The target is a Pseudomonas protein annotated as containing an immunity protein 43 domain. Its binding site is a patch of loops and strand edges, where greasy side chains and exposed backbone lie near several positive charges.

Target sequence: MGFYVLSQREESGCQAGMLNAALCDKFYEDMDSIEYGDFPWYSEKGRSKNRTPLPEGMVLISKDKYYDFDIRGVSRFFYIVSDEFLDLCFSLSVEVIDSAKIKVLSIKGESISKKNYNVVIFNELDARLDTDPTSTFVEDEGRPIRFKKLVIPHGLGLDLFKYSRMLSGSDSLICSEQFKIKADNFKGVNFFSLDGLIWSSVKRI

The starting design, a 70-residue minibinder: MEEISEYRGMQLLESFADPEDVEEVLEEMKDAEYYFFLDGNYLIIEIIKPDATIYYYLTSDGELPKKIEE

A model of the two together, with the target as the first chain:
């Protein structure tokens, strides 16, 4: 009965850190031709949470050679997940706000993966409201920005979730033990117990 | 250091920064010449104004945006 941070693991087709890729509403040969506008992820609305419904026909355009991961974040809000990862989410208690099938293509428009992928938006929890009261935080101007100690309340009932506005680097998702066991064969992921975990810190340079 | 499209740069800005920080950066970019670069884990935004050049450094590694004015 434990919870784990779902983290990245570097392996073949599963780059650590940022993907060298951009999520787009369709394929573009020239990314500089895209005008800033009302698209949910390339518009003034990108400063708000109004990103649904996801359009059909979206594409991840990549300079990477190939992908084999089952999950990677591409922004604070958007995750790219395999069909298998998404199916697991639907089979368990995971709050998916929206999802849409995407193609994953090179800059020449050629497929770079054997997997089928989806873009997903997960629901976000509030770190003060949706944690056990014994949890403690690092704060910036009164805003929790990372956990010092994260205790999941009894009866939360979720198998995969994230907290809004937390600065945890690439490790933004928390999962149940049930999720972890069923995700054992997924590529490009690691699981770390919450106990003794050192969370990313906020620093000014 | 590699220059990236405005589209990719804006997507990364929204990925790395809280809405308030994004709003600050967009206000600084208004009516200015600007460029986006990717250097390792850093998104770098260069904003060129008549009297100054402003740099923002943003990263996914849990750091707040760093602003440098030259």
């Amino acid at each position: 009965m434990g919870f784990y941070v779902l983290s990245q693991r570097e392996e073949s087709g599963c780059q650590a850190g940022m993907l060298n890729a951009a999520l787009c509403d369709k394929f573009y040969e020239d990314m500089d031709s895209i005008e800033y506008g009302d698209f949910p992820w390339y518009s003034e609305k990108g400063r708000s949470k109004n990103r649904t419904p996801l359009p059909e026909g979206m594409v991840l355009i990549s300079k990477d050679k190939y992908y084999d991961f089952d999950i990677r974040g591409v922004s604070r809000f958007f995750y790219i997940v395999s069909d298998e990862f998404l199916d697991l989410c639907f089979s368990l208690s995971v709050e998916v706000i929206d999802s849409a099938k995407i193609k994953v293509l090179s800059i020449k428009g050629e497929s770079i993966s054997k997997k089928n992928y989806n873009v997903v938006i997960f629901n976000e929890l509030d770190a003060r409201l949706d944690t056990d009261p014994t949890s403690t935080f690092v704060e910036d101007e009164g805003r929790p920005i990372r956990f010092k100690k994260l205790v999941i309340p009894h009866g939360l009932g979720l198998d995969l979730f994230k907290y809004s506005r937390m600065l945890s680097g690439s490790d933004s998702l928390i999962c149940s033990e049930q999720f972890k066991i069923k995700a054992d064969n997924f590529k490009g992921v690691n699981f770390f117990s919450l106990d003794g975990l050192i969370w990313s810190s906020v620093k000014r340079i | 250091m590699e220059e990236i499209s405005e589209y990719r740069g804006m997507q990364l800005l929204e990925s790395f920064a809280d809405p308030e920080d994004v709003e600050e950066v967009l206000e600084e970019m208004k009516d200015a010449e600007y460029y986006f670069f990717l250097d390792g884990n850093y998104l770098i935004i260069e904003i060129i104004k008549p009297d100054a050049t402003i740099y923002y450094y943003l990263t996914s590694d849990g750091e707040l945006p760093k602003k440098i004015e030259e």

The binder lays its first helix across the target's M18 to C24 stretch, and its D18 pairs with the target's R76 and R143. All structures and changes in binding here are computed by a structure prediction model, not measured. Each design mutates the current lead, the best binder so far.

Hypothetically, would E to K at position 6, L to I at 12, V to Y at 22 and L to Y at 38 make binding worse or better?

Prediction: Worse. The binder's L12 and L38 both rest against the target's M18 beforehand, so reshaping them together may spoil that fit. The variant has no reliable placement on the target and is dropped.

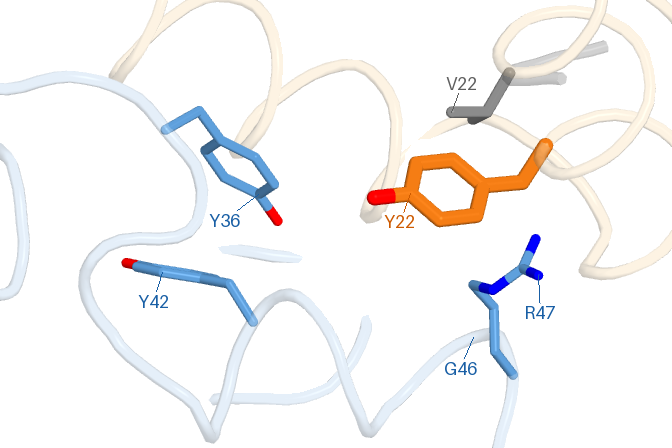
V to Y at position 22 near target Y36, Y42 and R47, with the old side chain gray, the new one orange and target residues blue. The close-ups each come from a single predicted structure, whose polar contacts are dashed; a bond that most other predictions lack is treated as absent in the text.

What is the expected effect of F to Y at position 16, in the first helix, with G to R at 62, in the fourth strand?

Prediction: Expected to diminish binding. The binder's F16 lies against target M18, while its G62 only grazes target L167. Both gain polar groups, but the resulting pose is too uncertain to show why binding would suffer.

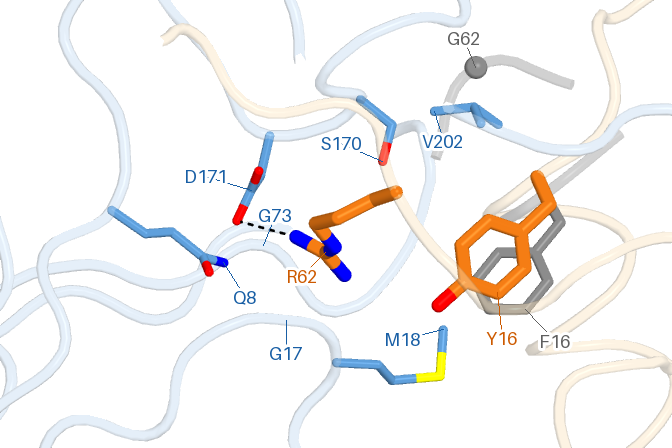
F to Y at 16 and G to R at 62, with target G17, M18 and S170.

Is V to E at position 22 better, worse or the same as the current lead?

Prediction: About the same. This second-helix position goes from no lasting contact to a salt bridge with target R47. However, the binder shifts and its R8 loses hold of target A21 and A22, perhaps cancelling the gain. The starting design stays the lead.

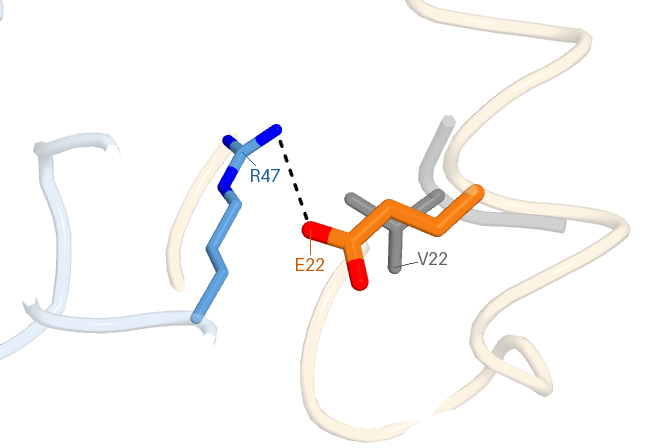
V to E at 22, with target R47.

What would you expect from M to F at position 10, V to E at 22, Y to L at 42 and P to M at 65?

Prediction: Expect stronger binding, probably. Binder position 10 trades packing on target Y36 for a ring-to-ring contact with target Y42. The binder's E22 pairs with target R76, which its D18 releases, while its L42 and M65 make little or no contact. No single mutation can claim the gain, and all four enter the current lead.

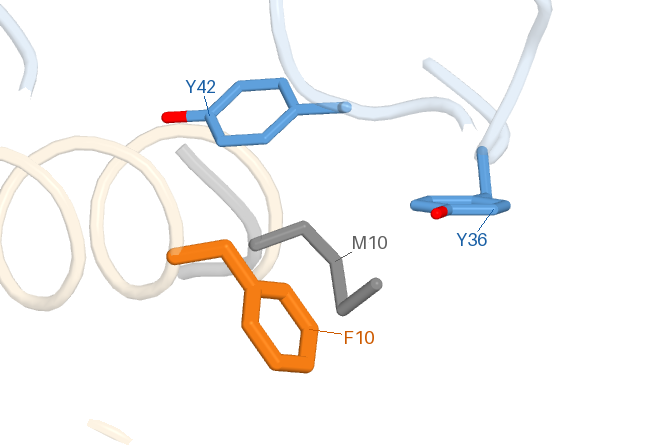
M to F at 10, with target Y36 and Y42.

How would you rate S to V at position 5, Y to F at 7, R to N at 8 and Q to N at 11: helps, hurts or neutral?

Prediction: Hurts, badly. In the lead, binder Y7 and Q11 hydrogen-bond to the backbone of target L23, and binder R8 bonds to target N20. Removing the hydroxyl and shortening the other two side chains plausibly breaks this network. No trustworthy pose remains.

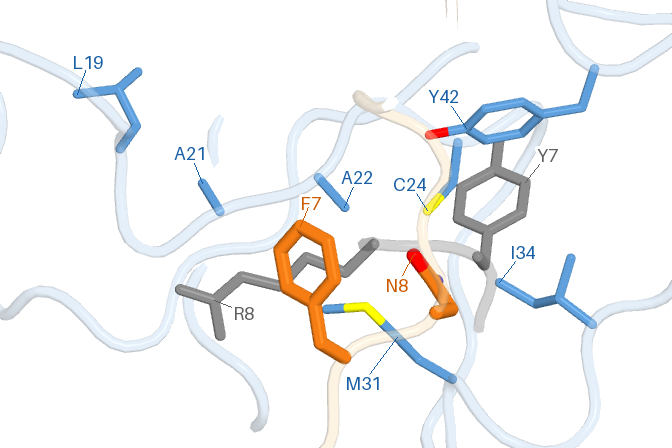
Y to F at 7 and R to N at 8, laid onto the earlier design's pose, with target L19, A21, A22 and C24.

Would Y to L at position 7, F to Y at 16, L to R at 26 and N to D at 41 make binding worse or better?

Prediction: Worse. The ring of binder Y7 nestles among target A22, C24, I34 and Y42, and binder N41 bonds to the backbone of target M18. Leucine lacks that ring and aspartate cannot donate that bond, which may be why the pose becomes uncertain.

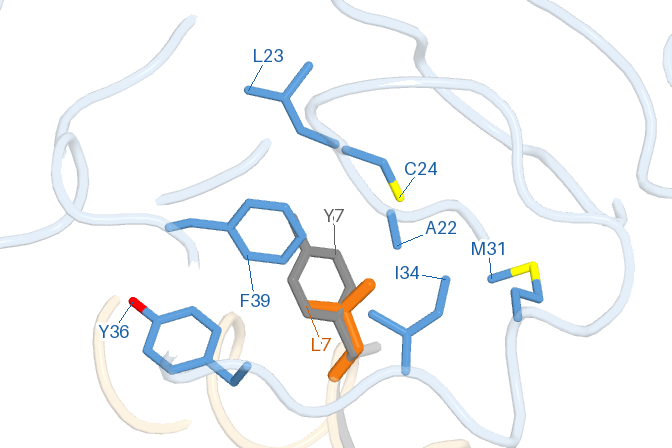
Y to L at 7, with target A22, L23, C24 and I34.

What effect should F to H at position 16, D to S at 18, L to V at 38 and L to F at 42 have?

Prediction: Expected to diminish binding sharply. The binder's F16 covers target G17 and M18, and its L38 and L42 brush that same methionine. Changing three greasy neighbours at once may disrupt the patch, though no dependable pose is available to check.

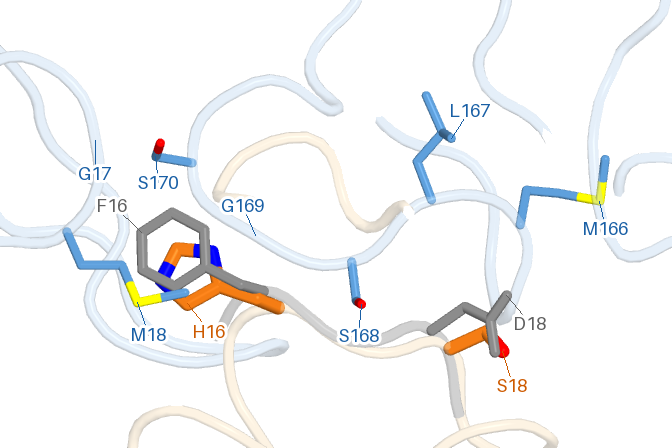
F to H at 16 and D to S at 18, with target G17, M18 and L167.

How does a variant with Y to H at position 7, Q to P at 11, L to V at 43 and L to N at 64 compare with the current lead?

Prediction: Far worse. The binder's two hydrogen-bonding partners for target L23 are replaced, and its L43, which leans on target M18, shrinks. Proline also tends to break helices. Any of these could explain why the model cannot settle on a pose.

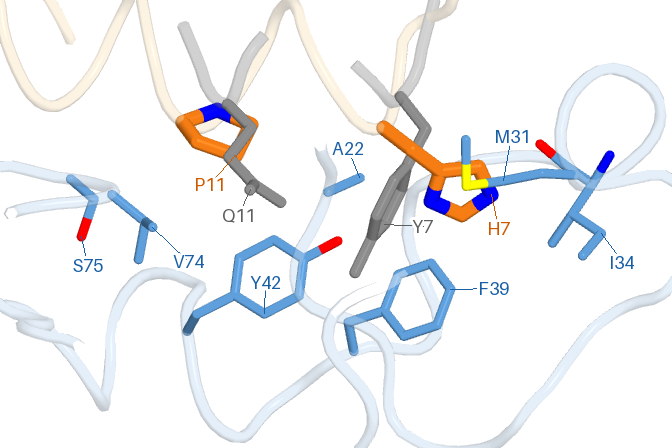
Y to H at 7 and Q to P at 11, with target A22, I34 and Y42.

What would you expect from F to Y at position 16 with S to K at 60?

Prediction: Expect much weaker binding, likely. The binder's F16 and its loop residue S60 both touch target G17 in the lead. Both grow larger and the pose becomes unreliable, but the contacts do not establish a cause.

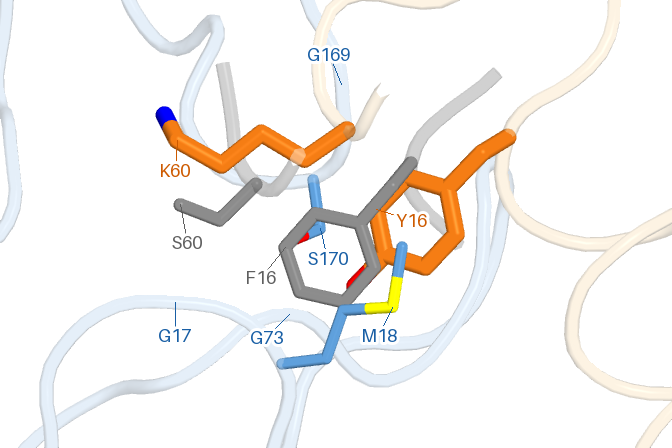
F to Y at 16 and S to K at 60, with target G17, M18 and S170.

Do Q to E at position 11, E to V at 14, F to W at 16 and E to D at 22 help, hurt or do neither?

Prediction: They hurt. Glutamate cannot donate the bond that binder Q11 gives to the backbone of target L23. The lead also uses binder E14 to bond with target W41, and binder E22 to reach target R76. With no credible pose, the blame cannot be divided.

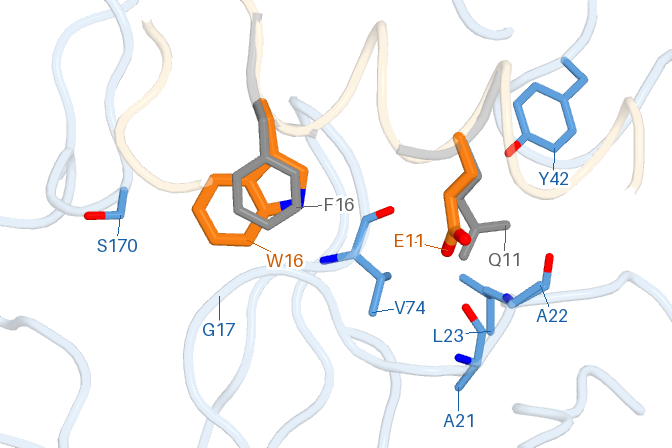
F to W at 16 and Q to E at 11, laid onto the earlier design's pose, with target G17, L23 and Y42.

Would E to K at position 6 and L to I at 38 make binding worse or better?

Prediction: Better. Binder position 6 only skims target D32, before and after. In the first strand, binder I38 sits against target M18 and N20, where leucine only grazed M18, suggesting a closer fit. The pose shifts, and binder R8 regains its bond to the backbone of target A21. Both mutations join the lead.

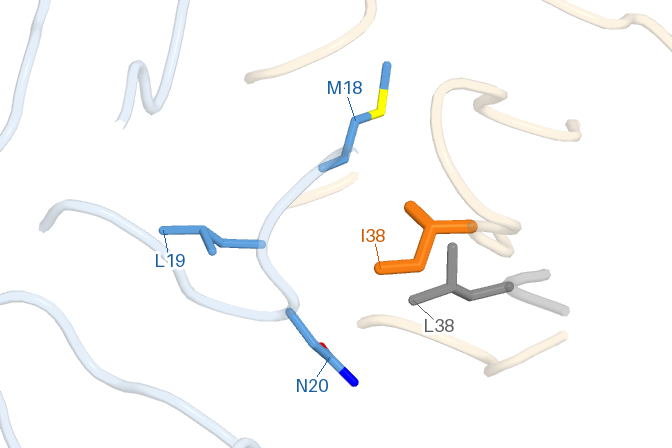
L to I at 38, with target M18, L19 and N20.

What is the expected effect of E to V at position 2, E to F at 24, N to D at 41 and S to K at 60?

Prediction: Expected to diminish binding. Binder K60 gains packing on target M18, but binder position 2 loses its hydrogen bond to target N20, and binder I38 loses contact with N20 too. Positions 24 and 41 of the binder remain marginal. The losses may outweigh the gain, and the lead stands.

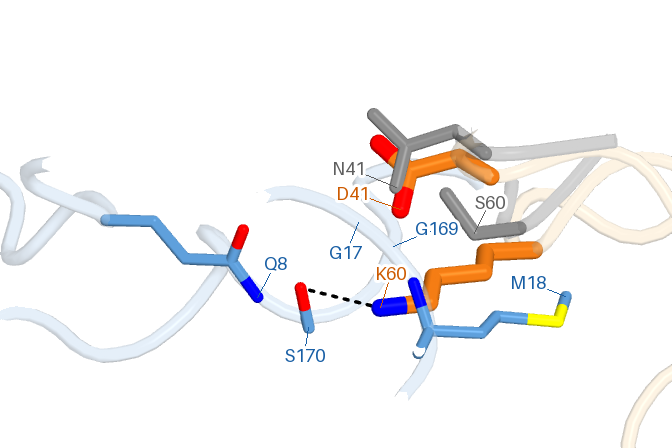
S to K at 60 and N to D at 41, with target G17, M18 and S170.

Is a variant with E to V at position 2, E to V at 14, F to Y at 16 and S to K at 60 better, worse or the same?

Prediction: Better. Binder Y16 keeps phenylalanine's packing on target S75 and R76 and adds hydrogen bonds to their backbone. Binder K60 lies on target M18 and forms a salt bridge with target D171, while both valines make only faint contact. All four are kept.

Y16 and K60 fared badly together on an earlier lead. Since then, the ring at 16 has moved beside target S75 and R76, which may be what gives a hydroxyl useful partners.

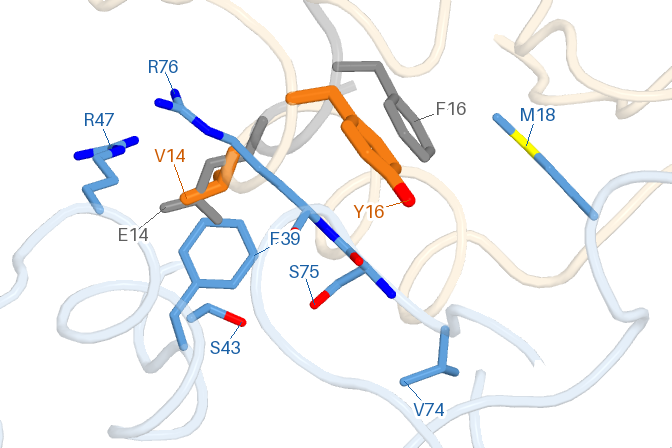
F to Y at 16 and E to V at 14, with target R47, S75 and R76.

What would you expect from F to L at position 10 and Y to R at 16?

Prediction: Expect much weaker binding, probably. The binder gives up one ring on target Y36 and another on target S75 and R76. The new positive charge may also be repelled by R76, although the pose is too doubtful to tell.

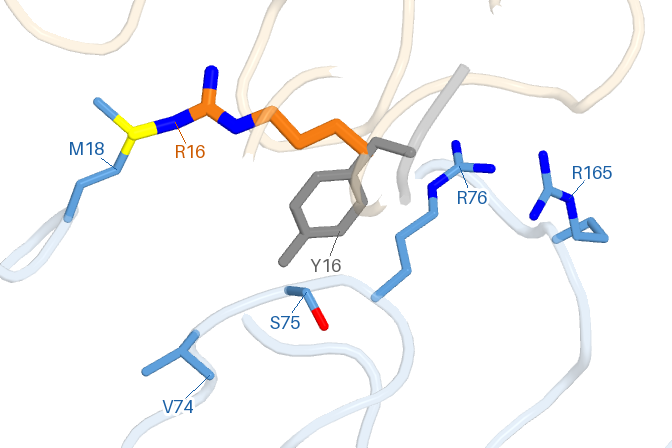
Y to R at 16, with target S75, R76 and R165.

How would you rate D to Y at position 18, in the loop after the first helix?

Prediction: Helps. The aspartate forms salt bridges with target R143 and R165. Tyrosine packs against both instead, and the backbone of binder A17 gains a bond to R165. Arginine's flat end and long stem suit an aromatic ring, which may explain the benefit. This mutation, tested alone, is carried forward.

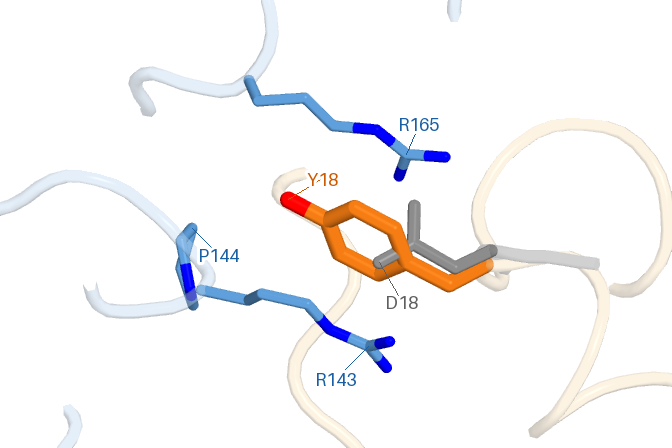
D to Y at 18, with target R143, P144 and R165.

Would E to W at position 20 and N to Y at 41 make binding worse or better?

Prediction: Worse. Binder Y41 improves on asparagine's faint contacts, bonding to target Q8 and packing on target A16 and G17. But binder position 20 swaps a salt bridge with target R143 for contact with target G142, and binder Y7 loses its bond to target Y42. Those losses seem to count for more.

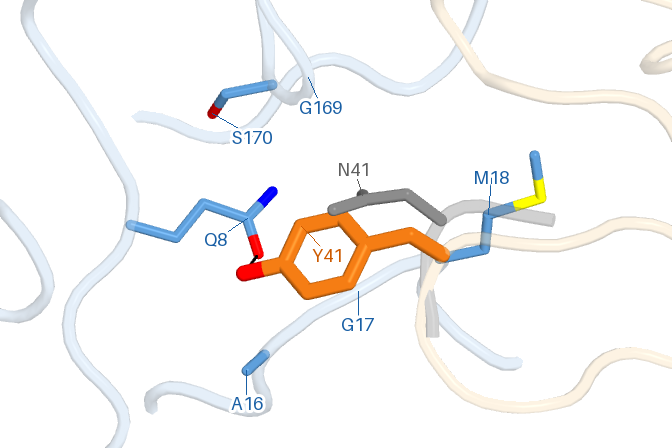
N to Y at 41, with target Q8, A16 and G17.

What effect should P to D at position 19, E to D at 22, I to F at 38 and E to S at 63 have?

Prediction: Expected to diminish binding greatly. Binder E22 pairs with target R47, and binder E63 with target R146 and R204. Aspartate may fall short, serine has no charge, and phenylalanine may crowd target M18 and N20. The variant cannot be placed with confidence, so these remain inferences.

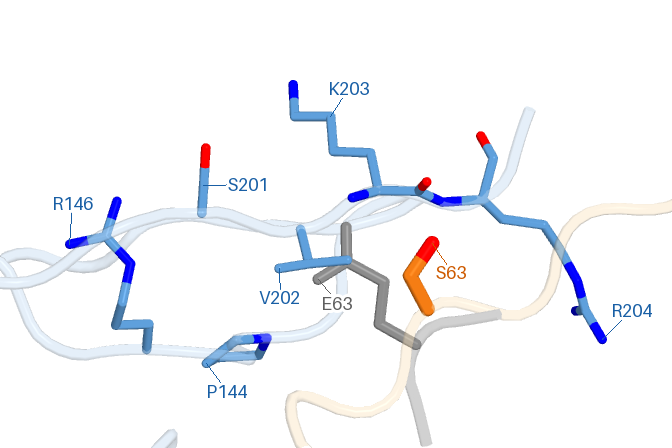
E to S at 63, with target R146, V202 and R204.

The best design overall is the lead that gained Y18. It is predicted to bind far better than the start, with a confidently modelled interface. It carries V2, K6, F10, V14, Y16, Y18, E22, I38, L42, K60 and M65.

Final sequence: MVEISKYRGFQLLVSYAYPEDEEEVLEEMKDAEYYFFIDGNLLIIEIIKPDATIYYYLTKDGELMKKIEE

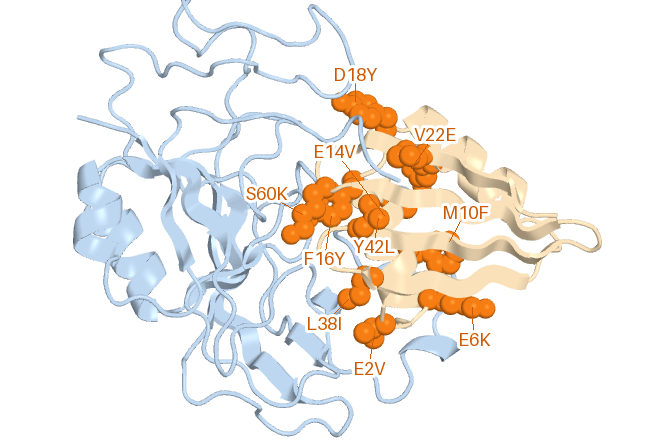
The final complex, with the target pale blue, the binder pale orange and side chains that differ from the start as orange spheres.

The predictions favor a first helix that hydrogen-bonds to the target's exposed backbone through binder Y7, R8 and Q11, with binder F10 against target Y36 and F39. Around target M18, they favor the binder's aliphatic L12 and I38. Tyrosine suits binder position 16 when it can reach the backbone of target S75 and R76.

The target's arginines take two kinds of partner: a ring at binder position 18, the only gain traced to one mutation, and glutamates at binder positions 20, 22 and 63. Binder K60 complements target D171.

The predictions argue against replacing binder Y7 or Q11, putting a ring at 38 or arginine at 16, and shortening or removing those glutamates. All of these were tried alongside other mutations, so treat them as cautions.